Side-chain swaps in a minibinder against staphylococcal TRAP

The target is the signal transduction protein TRAP from Staphylococcus, with the sequence: MLLSHKDLLYQIEEDGTAVTIYKNNDAKTYTAIEATGELAPHHFCVLNYIKVDMNHSETFEERILSRTAALNDVHGFISLRILRPLDPQNHYVVISLWDDRKSFEVWQDSKQPLNYHNQCHGVMDNDIVNSDLSYNIKFDTK

The starting design is a 63-residue minibinder: MSRFERLFKEALNRAIDHARERGSPRRVLVLIPDDEEPGRIRSFVLDIRPTPEGLDVDVEESN

Computed backbone of the complex, before any changes:
Amino acid sequence: MLLSHKDLLYQIEEDGTAVTIYKNNDAKTYTAIEATGELAPHHFCVLNYIKVDMNHSETFEERILSRTAALNDVHGFISLRILRPLDPQNHYVVISLWDDRKSFEVWQDSKQPLNYHNQCHGVMDNDIVNSDLSYNIKFDTK
Amino acid sequence: MSRFERLFKEALNRAIDHARERGSPRRVLVLIPDDEEPGRIRSFVLDIRPTPEGLDVDVEESN
């Protein structure tokens, strides 16, 4: 049975750059290759799962890291994690926290060429990111 | 015990166990379905710090 993310426990546990994400009891492990700000409650949370071709992971990392520096200046942006999976068959995960859904949507709808969210949903080179296997999960936590 | 209480306890105990095993602090974002309002998600940050006396556990939730 497939469950909505709204029916699951998500637990994101940080120990330095080592990060584990639990979906209920299913754990996946990551190395944070970018970390800005702190994870905090009571914010709009976006998990962007990006299926990256293993043969192009270095190129993907170069592009996404070069393009996230501008987020610090975006209104309502709070924090970011870019997570490299320890198992190369797993998705990369980008965690972002925003003041509210509106702040994220304004940024998402912008025509900024460095918007990583758009790069993960068919805007990027299909040799690097498989958009059909990529998705995002949004938590509006009041 | 409600579903929410069970899931919160699972997240907390898991984070505490890891802090004890590795002797290092944990910052944990927890996103749990709300029992009372279907589709609503409650969020917490657990800040767990080893101390000479044991563990300090701090829980933040939106009001």

The site centers on a target strand running from Y10 to E14. The binder's first strand pairs with it through backbone hydrogen bonds from R27, L29 and L31. On one side of this pairing, the binder's helix lies over target L9, Q11, E13 and Y22. On the other, its second and third strands meet the target's A40–H42 loop and the region around F139 and T141.

All structures and binding outcomes here are computer predictions rather than measurements. Each trial modifies the baseline, the best design up to that point, and is compared with it.

Trial 1. V30L changes a first-strand valine that only grazes target L9, Y10 and Q11. Should the binder carry V30L, its affinity for the target is predicted to rise sharply. L30 packs against target Q11, although binder A11 stops packing on target L9 and binder S43 loses a hydrogen bond to the backbone of target H42. The longer side chain probably fills space that valine cannot reach. This variant becomes the baseline.

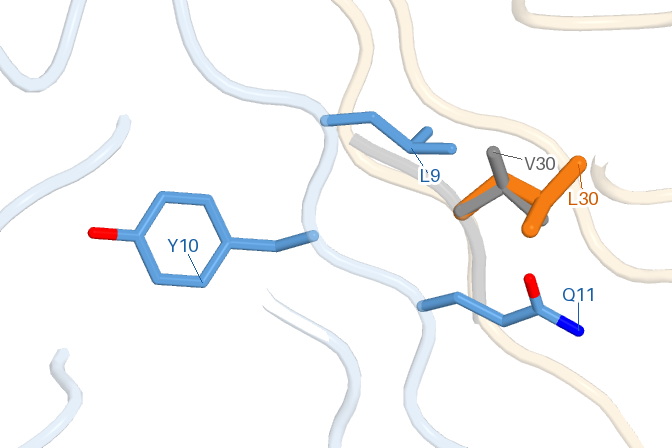
V30L beside target L9, Y10 and Q11, with the old side chain in gray, the new one in orange and target residues in blue. These views use one predicted model apiece and draw its polar contacts as dashes; the text follows the consensus of the predictions, so the two can differ.

Trial 2. S43I/S62T replaces two serines: S43, on the second strand, rests against target P41 and T141, while S62, in the terminal loop, packs on target H42 and makes a backbone hydrogen bond with it. Predicted affinity for this variant goes down steeply. No reliable bound arrangement emerges. Both new side chains are β-branched and may crowd the target loop, but their effects cannot be separated. The baseline stays.

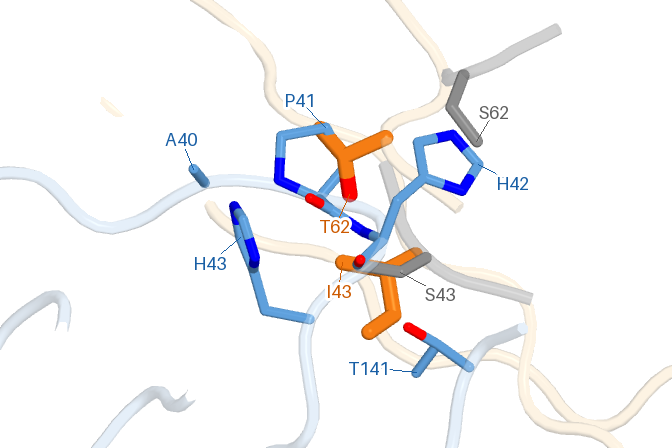
S43I/S62T overlaid on the earlier pose, near target A40, P41, H42, H43 and T141.

Trial 3. L29I/I41T alters L29, which pairs with the backbone of target I12 and packs on I12 and L39, and second-strand I41, which packs on target F139 and T141. Swap in this pair and the design ends up a much weaker predicted binder. Its position on the target becomes uncertain. Isoleucine moves the branch point toward the backbone and threonine is smaller and more polar, so either could spoil a hydrophobic fit. Neither swap is kept.

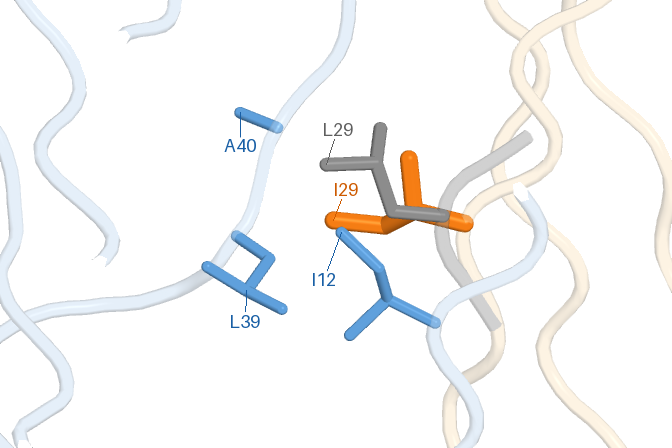
L29I overlaid on the earlier pose, near target I12, L39 and A40.

Trial 4. H18R/S43T changes helix residue H18, which both packs on and hydrogen-bonds to target E13 and Y22, along with S43, the neighbor of target P41 and T141. The pair is predicted to destabilize the complex severely. No dependable pose is found. Arginine could in principle pair with target E13, but may not reproduce the fit of a compact ring. Branching at position 43 is also a suspect, as in trial 2. The baseline is unchanged.

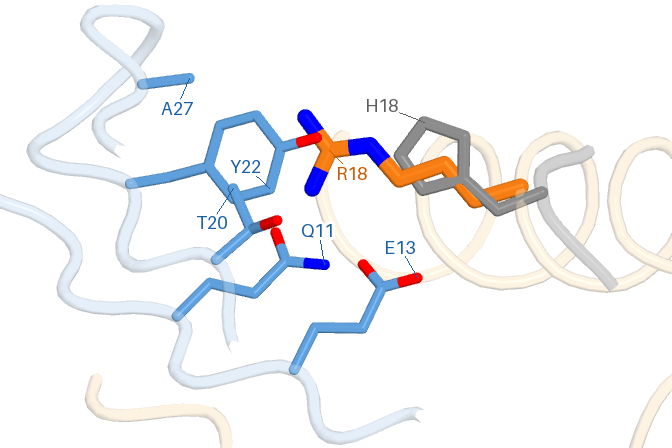
H18R overlaid on the earlier pose, near target Q11, E13 and Y22.

Trial 5. R14F/H18K acts on successive turns of the helix. R14 packs on target Y22 and hydrogen-bonds to target Q11, N25 and the backbone of N24, while H18 engages target E13 and Y22. The expected effect on affinity is strongly detrimental. The variant cannot be placed with confidence. Phenylalanine has no side-chain hydrogen-bond donors and lysine has no ring, so either or both may undo this polar network. The pair is dropped.

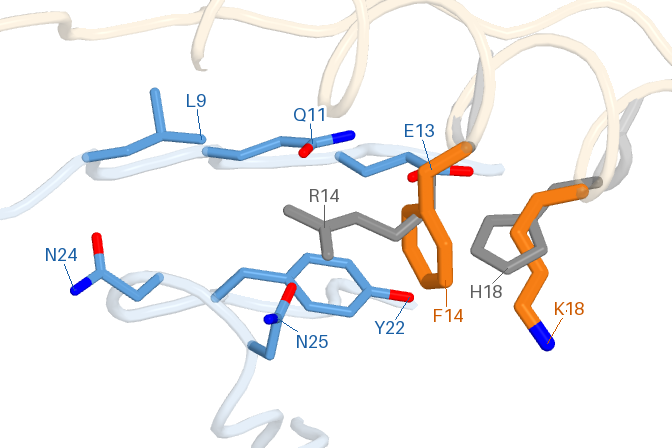
R14F/H18K overlaid on the earlier pose, near target Q11, E13, Y22, N24 and N25.

Trial 6. V28Q replaces a first-strand valine that packs on target Q11 and E13. With this swap, affinity is predicted to fall a long way. No convincing complex forms. Although its target neighbors are polar, valine probably suits this spot because it favors strand geometry and fits against their aliphatic stems, which a longer, flexible amide may not do. V28 stays.

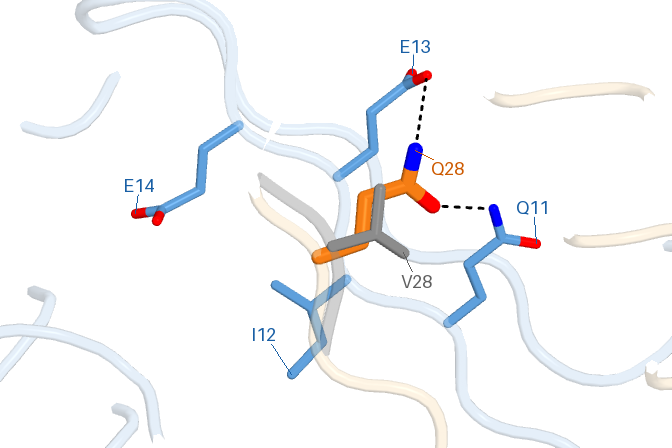
V28Q beside target Q11, I12, E13 and E14.

Trial 7. E60R reverses the charge of a third-strand residue that packs on target P41. Predicted affinity for the E60R variant drops heavily. The binding mode is left unresolved, and the loss of one proline contact hardly explains so large an effect. Arginine's bulk or charge might disturb the binder's own sheet. E60 is retained.

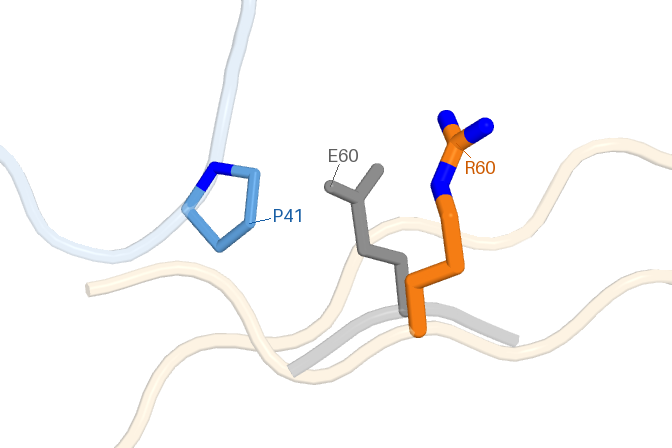
E60R overlaid on the earlier pose, next to target P41.

Trial 8. R27L changes a first-strand arginine that pairs with the backbone of target E14, forms a salt bridge with target E38 and hydrogen-bonds to the backbone of target L39. The design ends up, by prediction, a far weaker binder. It has no well-defined pose. Leucine could still make the backbone pairing, so the likely cause is the loss of the charged, hydrogen-bonding tip. The swap is discarded.

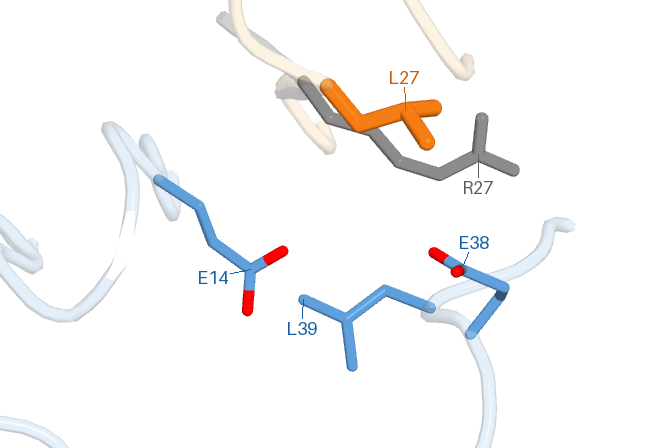
R27L overlaid on the earlier pose, near target E14, E38 and L39.

Trial 9. R26K exchanges one basic residue for another at a first-strand position that packs on target E13 and D15 and forms salt bridges with both. The computed outcome is a less stable complex. K26 keeps only the salt bridge to target D15. Arginine's broad guanidinium group probably spans the two carboxylates in a way that lysine's single amine cannot. The baseline keeps R26.

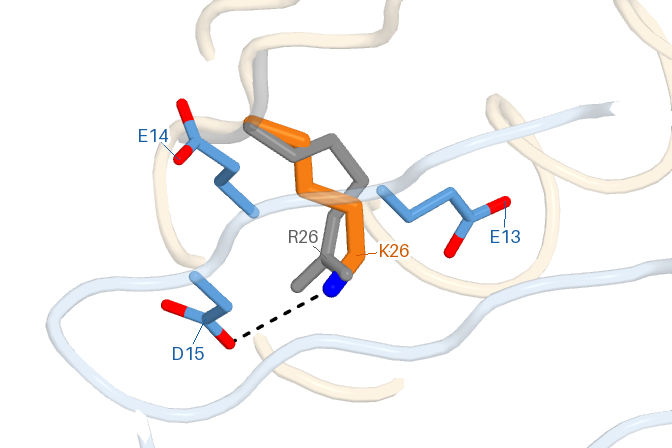
R26K beside target E13, E14 and D15.

Trial 10. V45S/E61N changes second-strand V45, which packs on target A40 and P41, and third-strand E61, which just brushes target H42. The predicted effect on affinity is detrimental. S45 packs on target P41 alone, and N61 lies loosely by target P41 and H42. Binder S43 regains its hydrogen bond to the backbone of target H42, while binder R27 loses its bond to that of target L39. Reduced hydrophobic cover at position 45 is a plausible cause, though it is not tested alone. Neither swap is carried forward.

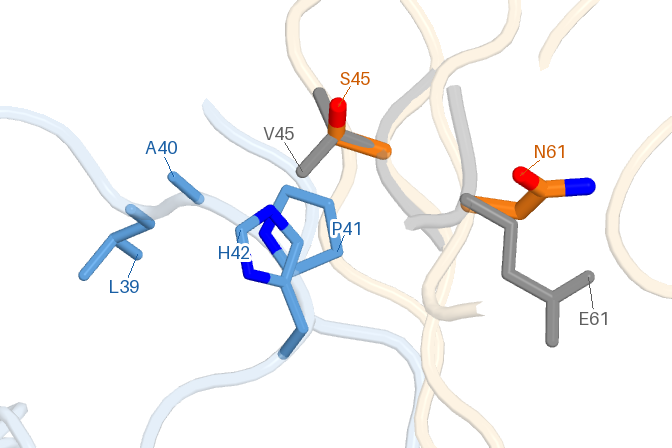
V45S/E61N beside target L39, A40, P41 and H42.

Trial 11. L29P/S62V alters L29, the partner of target I12 and L39, and S62, the partner of target H42. Should the binder carry both, its affinity is expected to fall. It docks differently, and neither new residue keeps a steady target contact. Proline lacks the backbone NH used in strand pairing, which could account for the shift, although V62 may contribute. The baseline stands.

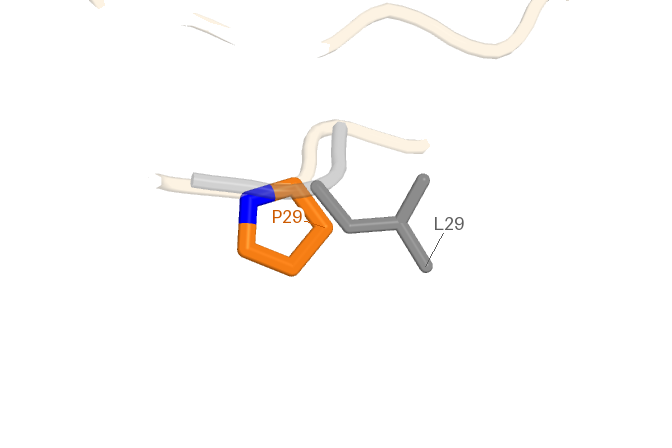
L29P with the two binders superimposed and no target residue close enough to draw.

Trial 12. E10F/S62G replaces helix residue E10, which grazes target N25, and removes the side chain of S62, which sits against target H42. Predicted affinity for this variant goes up. F10 lightly touches target L9, N24 and N25, and G62 lightly touches target P41 and H42. Binder A11 packs on target L9 again, while binder R14 loses its hydrogen bond to target N25. A more hydrophobic helix face or a more flexible tail could each help, and the credit cannot be divided. Both swaps join V30L in the baseline.

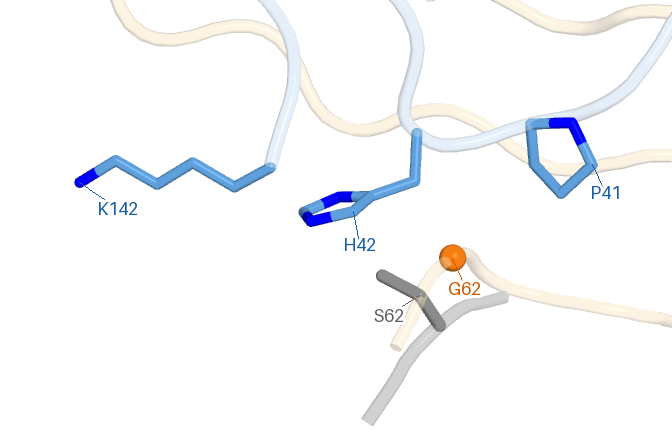
S62G beside target P41, H42 and K142.

Trial 13. R14H/R27E replaces two arginines: R14, which contacts target Q11, Y22 and N24, and R27, which contacts target E14, E38 and L39. Swap in the pair and the design ends up a much weaker predicted binder. It adopts another pose, in which neither new residue holds a lasting target contact. In the original pose, E27 would probably repel target E38, and H14 may be too short for arginine's hydrogen bonds. Both arginines stay.

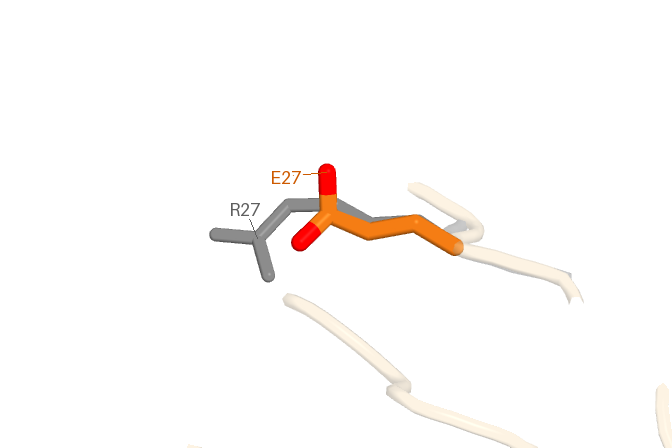
R27E with the two binders superimposed and no target residue near enough to show.

Trial 14. E61A trims a third-strand glutamate that now only skims target P41. The swap leaves the modelled stability of the complex about the same. A61 makes the same marginal contact, suggesting that this side chain adds little. That also points toward V45S as the more likely cause in trial 10. The baseline keeps E61.

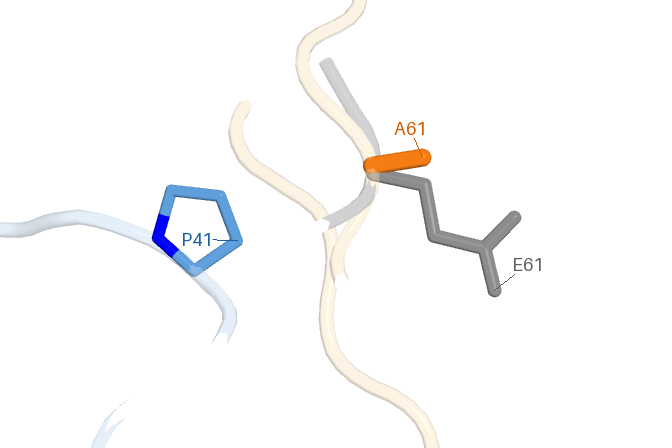
E61A next to target P41.

Trial 15. L12Y/I16L changes two helix residues that have no steady contact with the target. The expected effect on affinity is beneficial. Neither Y12 nor L16 gains such a contact, so direct interactions do not explain the result. The pair might adjust how the helix sits on the binder's own sheet. Both swaps enter the baseline.

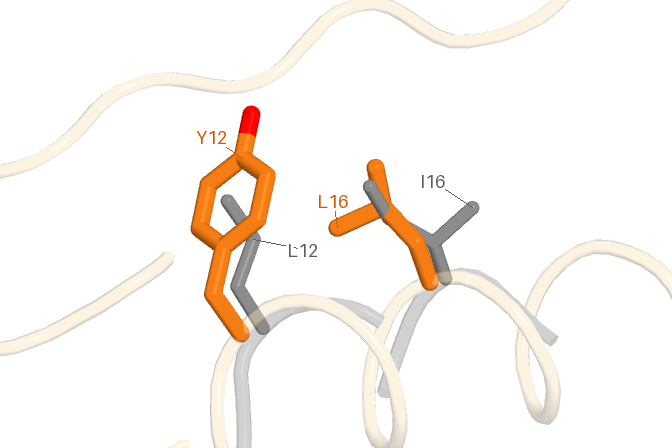
L12Y/I16L, with no target residue close enough to draw.

Trial 16. I32Y/V45A changes first-strand I32, which packs on target L9, and V45, which packs on target A40 and P41. With both in place, affinity is predicted to fall sharply. Y32 still packs on target L9, but A45 reaches only target P41. Binder A11 loses its backbone hydrogen bond to target Q11, and binder D47 comes close to the like-charged target E38. Shrinking position 45 again removes the packing on target A40, and the bulky tyrosine may also displace the helix. Neither swap is adopted.

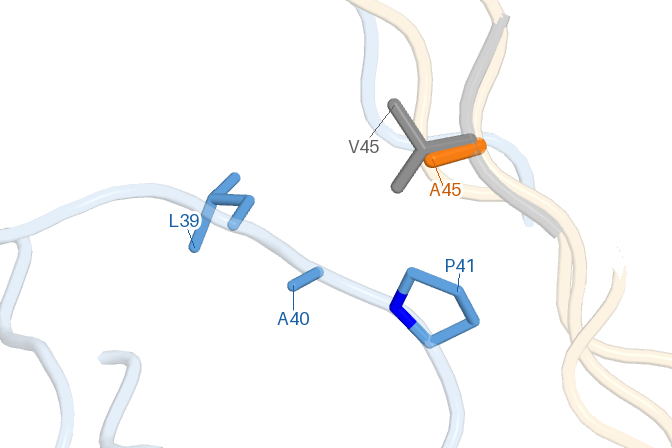
V45A beside target L39, A40 and P41.

Trial 17. R14Y/A15D changes R14, with its contacts to target Q11, Y22 and N24, and the adjacent A15, which grazes target Q11 and E13. Predicted affinity for this variant goes down steeply. No trustworthy pose results. Tyrosine probably cannot reproduce arginine's hydrogen bonds, and aspartate would put negative charge near target E13. All three ring residues tried at position 14 accompany large predicted losses, but each comes with a second swap. The baseline is unchanged.

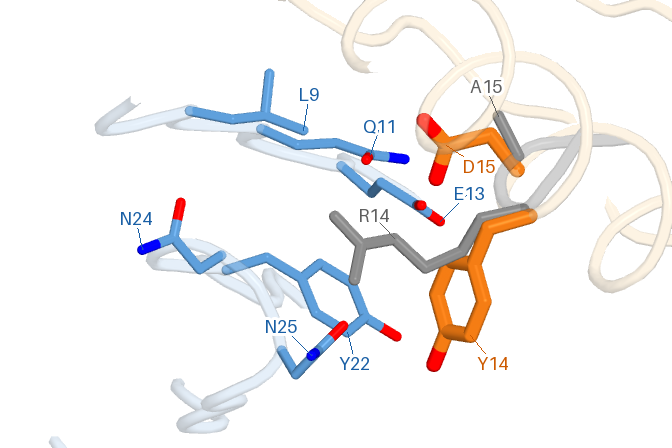
R14Y/A15D overlaid on the earlier pose, near target Q11, E13, Y22, N24 and N25.

The best design overall is that of trial 15, carrying E10F/L12Y/I16L/V30L/S62G: MSRFERLFKFAYNRALDHARERGSPRRVLLLIPDDEEPGRIRSFVLDIRPTPEGLDVDVEEGN

It is predicted to bind far better than the starting design, with a confidently modelled interface. In this complex, binder F10 packs on target M1 and L3, binder I41 pairs with the backbone of target D140, and binder N63 makes a backbone hydrogen bond with target H42.

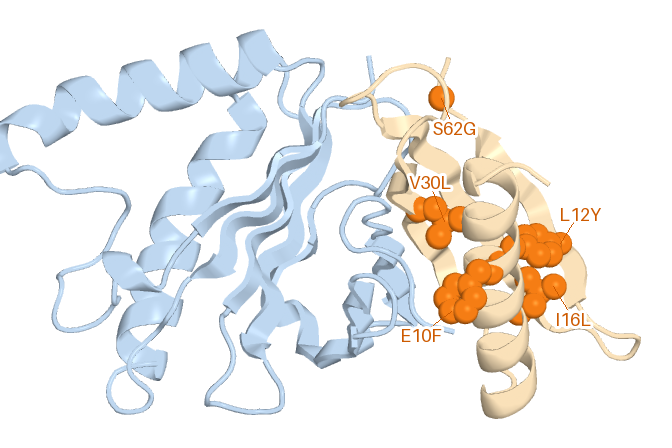
The whole final complex, with the target in pale blue, the binder in pale orange and side chains that differ from the start as orange spheres.

For this target, the predictions favor an unbroken binder strand paired with target Y10, I12 and E14. Its clearest needs, shown by single swaps, are arginine at 26 for target E13 and D15, arginine at 27 for target E38, and valine at 28 and leucine at 30 against target Q11. On the third strand, glutamate at 60 is preferred to arginine, while position 61 tolerates alanine.

Paired swaps give less certain support to binder R14 and H18 around target Y22, to hydrophobic L29, I32, I41 and V45, and to a small serine at 43. They also favor F10 together with G62, and Y12 together with L16. The predictions argue against proline in the pairing strand, aromatic rings at 14, long basic side chains at 18, smaller residues at 45, β-branching at 43 or 62, and negative charge facing target E13 or E38.